# Designing a minibinder for a plant Band 7 protein

The target is a Band 7 domain-containing protein from flowering plants (Mesangiospermae), possibly a single domain of it. The site spans several strands and neighboring helices and loops. All structures and binding effects here are computed, and none is measured.

Target sequence: MGQTLGLVQVDQSTVAIKETFGKYNEVLEPGCHFLPWCIGQRVAGYLSLRVRQLDVRCETKTKDNVFVTVVASVQYRALADKASDAFYKLSNTREQIQSYVFDVIRATVPKLELDVAFEQKNDIAKAVEEELEKAMSTYGYEIVQTLIVDIEPDDRVKRAMNEINAGKYY

The 84-residue starting binder, the first running best: NVRELIRRLLRFIRDQRRVLREVRRRIRAARERRRRARGSGGDYYYYAEQEENQESTFRRMVRNDLQYIRYRLRRIILQAILEQ

Predicted structure:
């Protein structure tokens, strides 16, 4: 915490969580604040409001029995007006997001053939985003964007794709 | 039926190549804004970095789509040859 005189500076795009005698008190907005420790006030922690990106890799199998690794990119951020929820309710946001992404992908991709899964990547991304938004909003986060960046097929198909691309550079 | 699928895939490839050129231009512009914002402080640098990251992720997606569609197209053509 490093505050020797009770002065606390909160950086732009960040909020601080104030506790009084170990109990949540309020959210401190960017700026300079005075927290007299003699009456039990302290900064419990800081929460960044900046957008963060998480790539999630999920292994599954398509309807036509092709093993694939689906790579989803999730961009999320904590909301300032729900910063207490974001700080206290969820200890590992990355694991929670991964769990929901796994659930949707493993419920969706096995119903699709490989070629169809590629054609419907946007629909899969929308389903993931909708489920994440419902779940994460209760924890004070919002989902900025969700993309299915890749559906990586097994090594045999991937090697064939690489051989075709390599021939193109002749 | 197969000819229509091939035409659709070729059109998709052409469109995605155009998108990829535009995204590359946007990434270069975002990098320039980020560089000019360095040292000016605060949120300007952050927003420029965020924009660059978003466009770079989208570029990765478009590149992977192109790679797969080219593979699918060649597979379809090879399959048609083998049926003769």
């Amino acid at each position: 915490m490093g505050q020797t005189l009770g002065l606390v500076q909160v950086d732009q795009s960040t909020v601080a969580i104030k506790e009084t005698f170990g109990k949540y008190n309020e959210v401190l907005e960017p700026g300079c604040h005075f927290l007299p420790w003699c009456i039990g006030q302290r900064v419990a922690g800081y929460l960044s409001l900046r957008v963060r990106q998480l790539d999630v890799r999920c292994e599954t199998k398509t309807k036509d029995n092709v093993f694939v690794t689906v790579v989803a990119s999730v961009q999320y951020r904590a909301l300032a007006d729900k910063a207490s929820d974001a700080f206290y309710k969820l200890s590992n946001t990355r694991e929670q997001i991964q769990s929901y992404v796994f659930d949707v992908i493993r419920a969706t991709v096995p119903k699709l053939e490989l070629d169809v899964a590629f054609e419907q990547k946007n629909d899969i991304a929308k389903a993931v985003e909708e489920e994440l938004e419902k779940a994460m909003s209760t924890y004070g986060y919002e989902i900025v964007q969700t993309l299915i960046v890749d559906i990586e097929p097994d090594d045999r198909v991937k090697r064939a794709m690489n051989e075709i691309n390599a021939g193109k550079y002749y | 039926n197969v000819r229509e699928l091939i035409r659709r895939l070729l059109r998709f490839i052409r469109d995605q190549r155009r998108v990829l050129r535009e995204v590359r231009r946007r990434i270069r512009a975002a990098r320039e804004r980020r560089r000019r914002a360095r040292g000016s402080g605060g949120d300007y640098y952050y927003y420029a970095e965020q924009e660059e990251n978003q466009e770079s992720t989208f570029r990765r997606m478009v590149r992977n789509d192109l790679q797969y569609i080219r593979y699918r197209l060649r597979r379809i053509i090879l399959q048609a040859i083998l049926e003769q």

## Mutant 1

What do R17K, R60A and R75L do together? Binder Arg17 has no steady contact, while Arg60 and Arg75 form salt bridges with target Asp55 and Asp115, respectively.

Predicted binding is greatly reduced, with no reliable pose. Losing two charge pairs is a plausible cause.

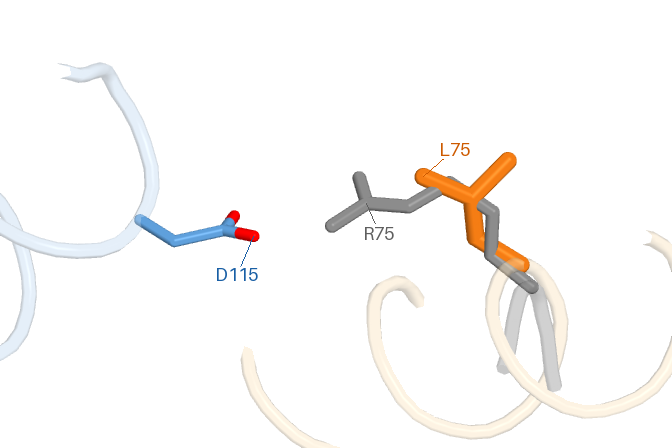
R75L near target Asp115, overlaid on the earlier pose, with the old side chain gray, the new one orange and target residues blue. Throughout, dashed lines are the polar contacts of just the one model drawn; the text follows the consensus of the predictions, so the two can differ.

## Mutant 2

Binder Tyr68 lies against target Leu114, Asp115 and Phe118, hydrogen-bonding to Asp115. How does Y68G fare?

It is expected to reduce affinity sharply, and placement becomes uncertain. Glycine removes both ring and hydroxyl, and may also loosen the helix.

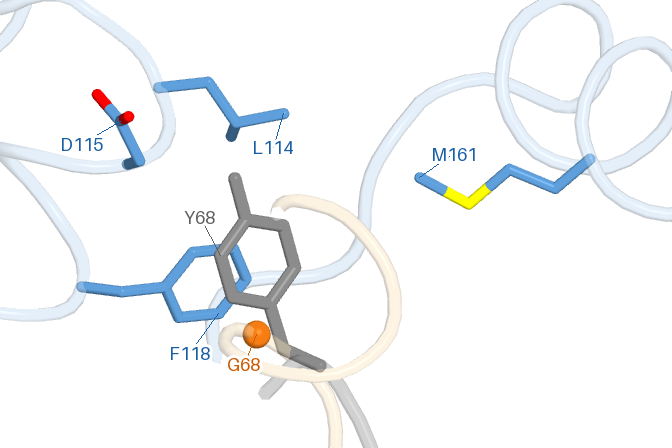
Y68G with target Leu114, Asp115, Phe118 and Met161.

## Mutant 3

Binder Asp65 pairs with target Lys121, Gln67 touches Met161, and Arg72 pairs with Asp115 and Glu119. What follows from D65E, Q67Y and R72D?

Predicted binding is much reduced, without a dependable pose. The new Asp72 may repel the target's acids, though no mutation is isolated.

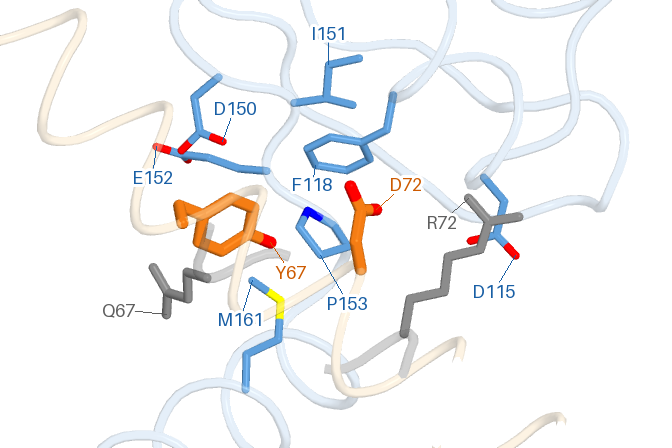
Q67Y and R72D overlaid on the earlier pose, near target Asp115, Phe118 and Met161.

## Mutant 4

Does I77Q matter, given that binder Ile77 has no steady target contact?

Predicted binding is improved, and this becomes the running best. Gln77 makes no steady contact either, so the effect seems indirect. Binder Arg60 gains a salt bridge with target Asp150, and binder Asn64 trades its hydrogen bond to the Val149 backbone for bonds to Lys121 and the Ile151 backbone.

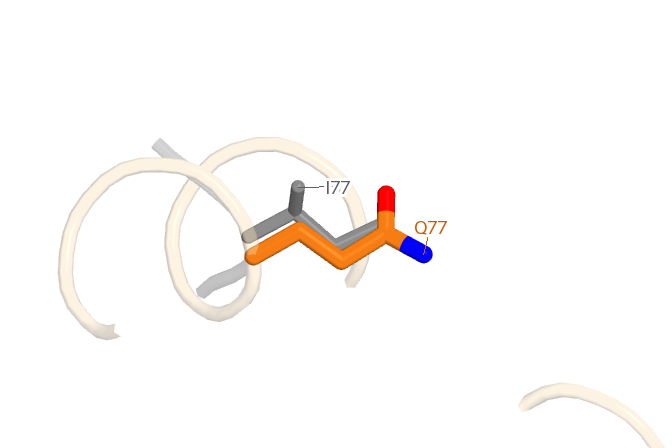
I77Q, with no target residue close enough to draw.

## Mutant 5

Binder Gly42 and Asp43 graze target Arg50, with Asp43 also near Gln12 and Ser13. Binder Asn64 bonds to Lys121 and Ile151 and rests against Asp150. What about G42A, D43L and N64E?

The trio is expected to reduce affinity greatly, and no convincing pose emerges. Glu64 may be repelled by target Asp150.

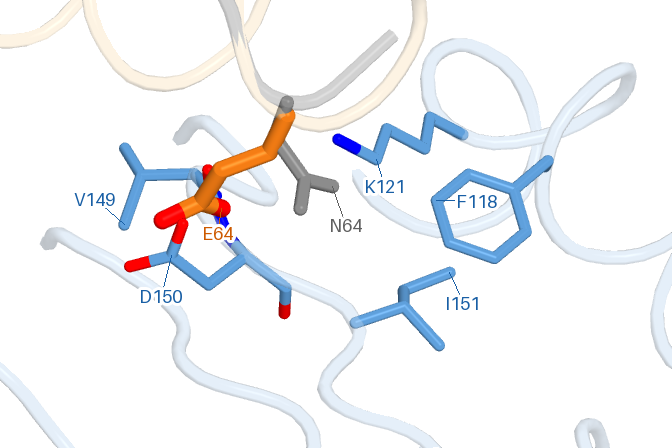
N64E overlaid on the earlier pose, near target Lys121, Asp150 and Ile151.

## Mutant 6

How do M61I, Y68E and R74A compare? Binder Met61 covers target Leu147, Ile148 and Val149, Tyr68 sits against the patch around Asp115 and Phe118, and Arg74 touches Ile164.

Predicted binding is strongly reduced, with no trustworthy placement. Losing Tyr68 could suffice, as in mutant 2, and glutamate adds negative charge beside Asp115.

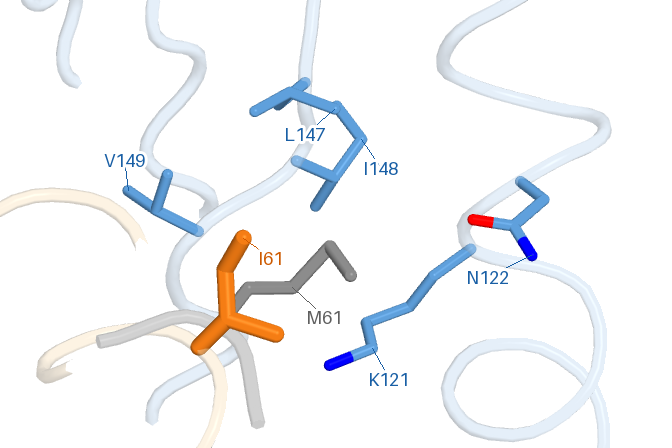
M61I with target Leu147, Ile148 and Val149.

## Mutant 7

Binder Tyr46 contacts target Arg50 and bonds to the Val51 backbone, Gln54 bonds to Gln75, and Gln67 touches Asn165. What comes of Y46F, Q54M and Q67N?

Predicted binding is reduced, and the pose is uncertain. Two hydrogen-bonding groups disappear, but the contacts cannot establish the cause.

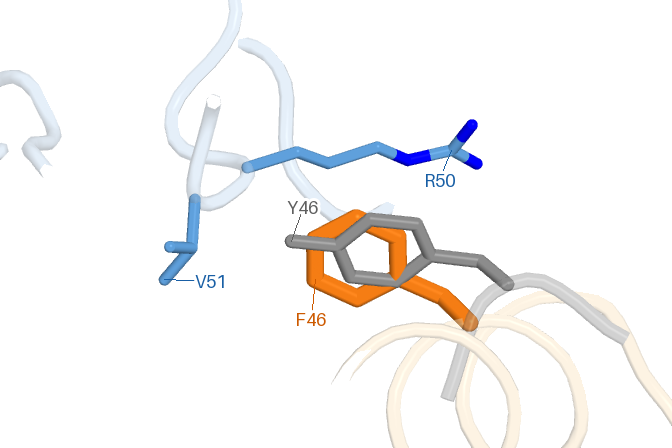
Y46F with target Arg50 and Val51.

## Mutant 8

Binder Thr57 hydrogen-bonds to target Gln53. What does the similarly shaped valine of T57V do?

It is expected to reduce affinity. Val57 meets target Leu147 and binder Leu78 reaches Ile164, but the Gln53 bond and binder Asp65's contact with Lys121 are lost. The hydroxyl appears worth more than the added nonpolar contact.

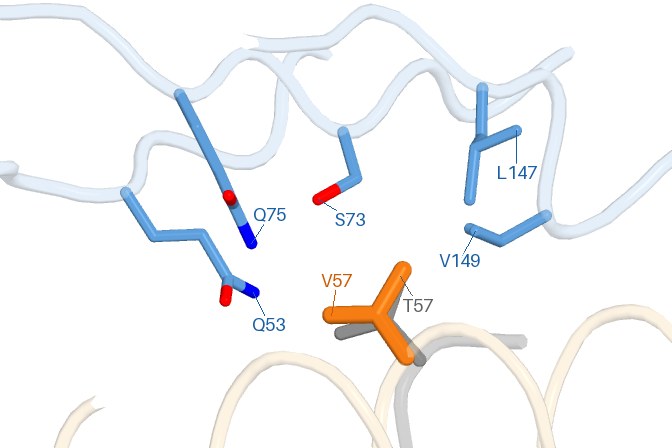
T57V with target Gln53, Leu147 and Val149.

## Mutant 9

What happens with D43H, Y46W and N64D? Binder Asp43 skims target Gln12, Ser13 and Arg50, Tyr46 engages Arg50 and Val51, and Asn64 bonds to Lys121 and Ile151.

Predicted binding is heavily reduced, leaving no credible pose. As in mutant 5, an acid at position 64 may conflict with target Asp150, though the bulkier rings could contribute.

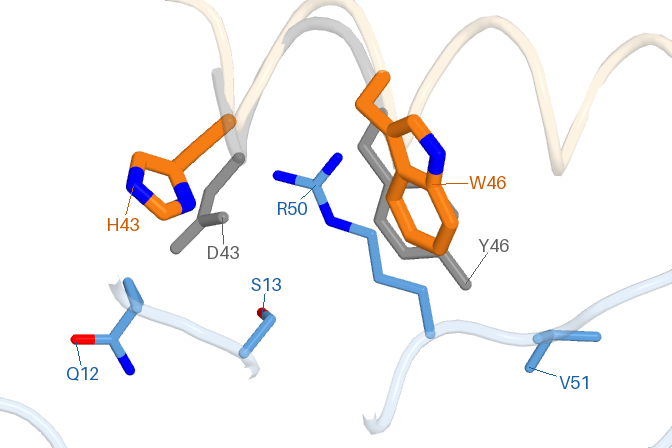
D43H and Y46W overlaid on the earlier pose, near target Gln12, Ser13, Arg50 and Val51.

## Mutant 10

Binder Arg25 has no steady contact, Thr57 bonds to target Gln53, and Arg72 pairs with Asp115 and Glu119. How do R25N, T57V and R72M combine?

They are expected to reduce affinity severely, and the binder cannot be placed reliably. T57V is unfavorable alone, but the others' share is unresolved.

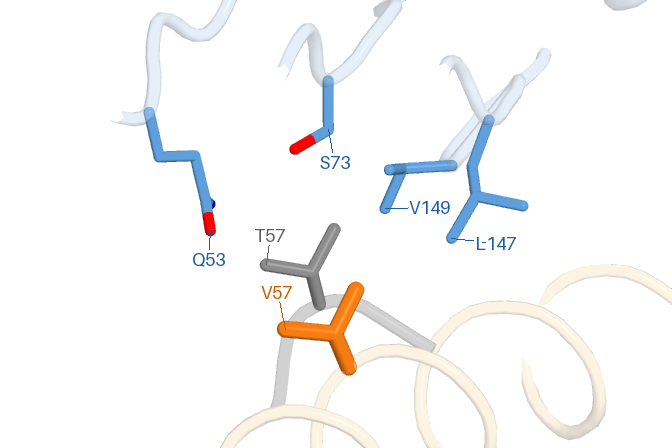
T57V with target Gln53, Ser73, Leu147 and Val149.

## Mutant 11

What is the effect of Y46D, Q54L and R74L? Binder Tyr46 engages target Arg50 and Val51, Gln54 bonds to Gln75, and Arg74 touches Ile164.

Predicted binding is greatly improved, giving a new running best. Asp46 forms a salt bridge with Arg50, Leu54 only brushes the target, and Leu74 meets Asn165.

The pose shifts and the binder's first helix joins in: its Phe12 touches target Phe118, Gln16 bonds to Asn122, and Val23 meets Leu147. Binder contacts from Gln50 to Val51, and from Asn64 and Asp65 to Lys121, are lost. The new charge pair and broader interface may explain the gain, which belongs to the mutations jointly.

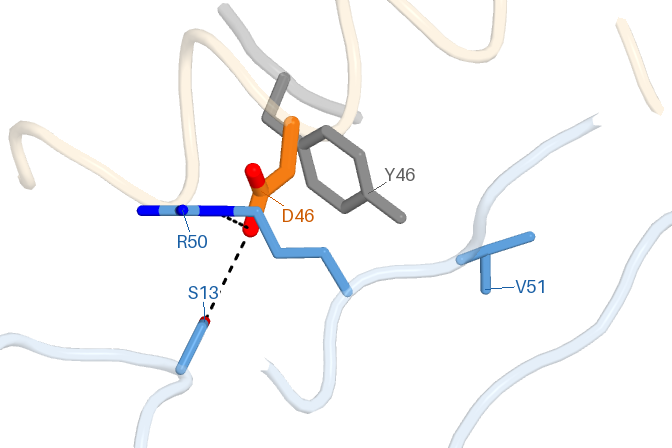
Y46D with target Ser13, Arg50 and Val51.

## Mutant 12

Binder Phe58 makes no steady target contact. What does F58Y change?

Predicted binding is essentially unchanged, so the running best stands. Tyr58 also stays off the target, although binder Asn64 regains its bond to Lys121.

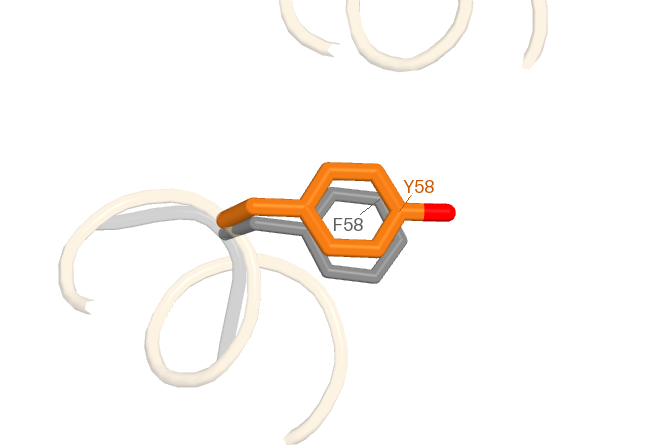
F58Y, with no target residue close enough to draw.

## Mutant 13

Binder Asn53 grazes target Gln53, Arg72 pairs with Glu119, and Leu78 has no steady contact. Where do N53D, R72M and L78A lead?

The combination is expected to enhance affinity and becomes the running best. Asp53 settles against Gln53, Met72 just brushes Glu119, and Ala78 stays clear. Binder Arg8 and Arg63 gain salt bridges with target Asp115 and Asp150, respectively, and Asn64 bonds to Lys121. These may outweigh the lost Arg72 pairing.

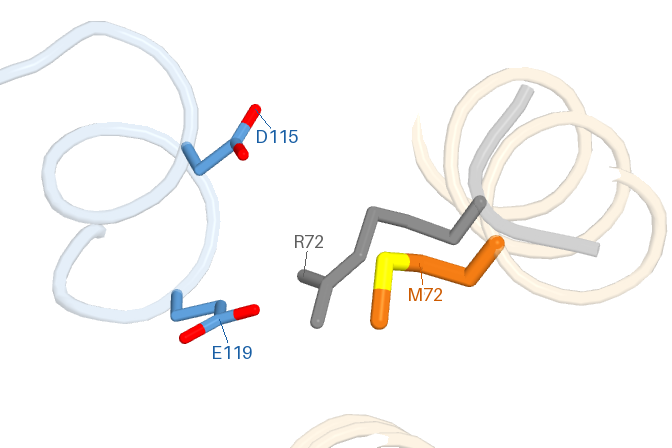
R72M with target Asp115 and Glu119.

## Mutant 14

Binder Glu22 makes only slight contact with target Gln145. What does reversing its charge with E22R do?

Predicted binding is about the same, and the mutation is not kept. Arg22 is equally peripheral, which probably explains the tolerance.

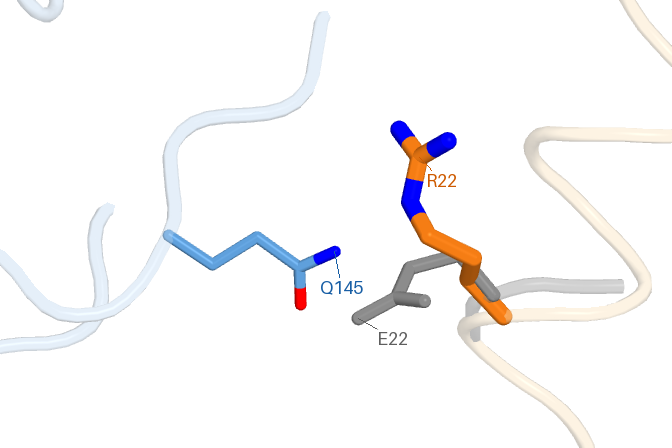
E22R with target Gln145.

## Mutant 15

How do D15H, E22A and D53K perform? Binder Asp15 and Glu22 skim target Asn122 and Gln145, respectively, while Asp53 rests on Gln53.

Predicted binding is reduced. His15 and Lys53 keep similar contacts, and Ala22 loses its faint one. Removing three acids from an arginine-rich binder may matter, but the contacts offer little explanation.

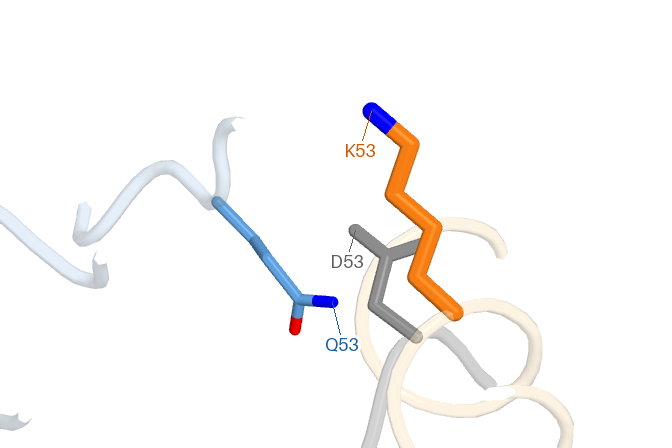
D53K with target Gln53.

## Mutant 16

Binder Asp43 now touches target Gln12 and hydrogen-bonds to Ser13. What does D43L do alone?

It leaves predicted binding effectively unchanged and is not carried forward. Leu43 only grazes Ser13, and binder Arg63 loses its salt bridge with Asp150, suggesting that neither interaction is essential.

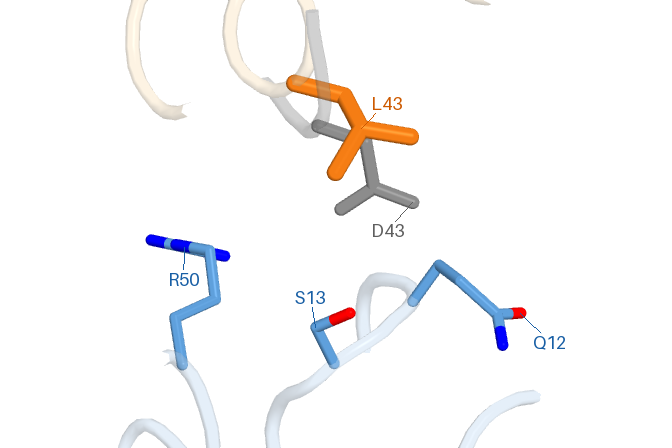
D43L with target Gln12, Ser13 and Arg50.

## What the predictions favor

The overall best is mutant 13, carrying Y46D, N53D, Q54L, R72M, R74L, I77Q and L78A. Its predicted binding is greatly improved over the start, and its modelled interface is confident.

Final sequence: NVRELIRRLLRFIRDQRRVLREVRRRIRAARERRRRARGSGGDYYDYAEQEEDLESTFRRMVRNDLQYIRYMLLRIQAQAILEQ

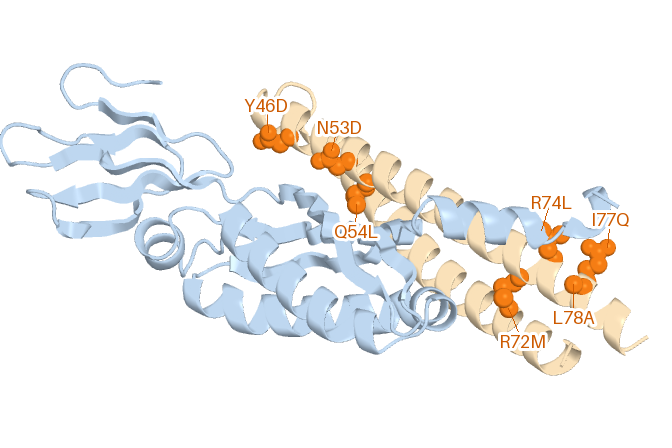
The final complex, with the target pale blue, the binder pale orange and side chains that differ from the start as orange spheres.

Single mutations give the clearest guidance: the predictions favor binder Tyr68 against target Asp115 and Phe118, a hydroxyl at binder position 57 for target Gln53, and glutamine over isoleucine at binder position 77.

The final model also suggests matching charges. Binder Arg8 and Arg75 face target Asp115, Arg60 faces Asp55, and Arg63 faces Asp150, while binder Asp46 and Asp65 meet target Arg50 and Lys121. Neutral binder Asn64 bonds to both Lys121 and Asp150. Nonpolar contacts span both binder helices, with Val23 and Met61 on target Leu147, Phe12 on Phe118, Tyr71 on Met161, and Leu74 on Ile164.

Binder positions 22, 43 and 58 tolerate the single mutations tried. The predictions argue against removing Tyr68 or replacing Thr57 with valine. Less certainly, since the evidence comes from combined mutations, they disfavor acids at binder positions 64, 68 and 72, beside the target's own acidic residues.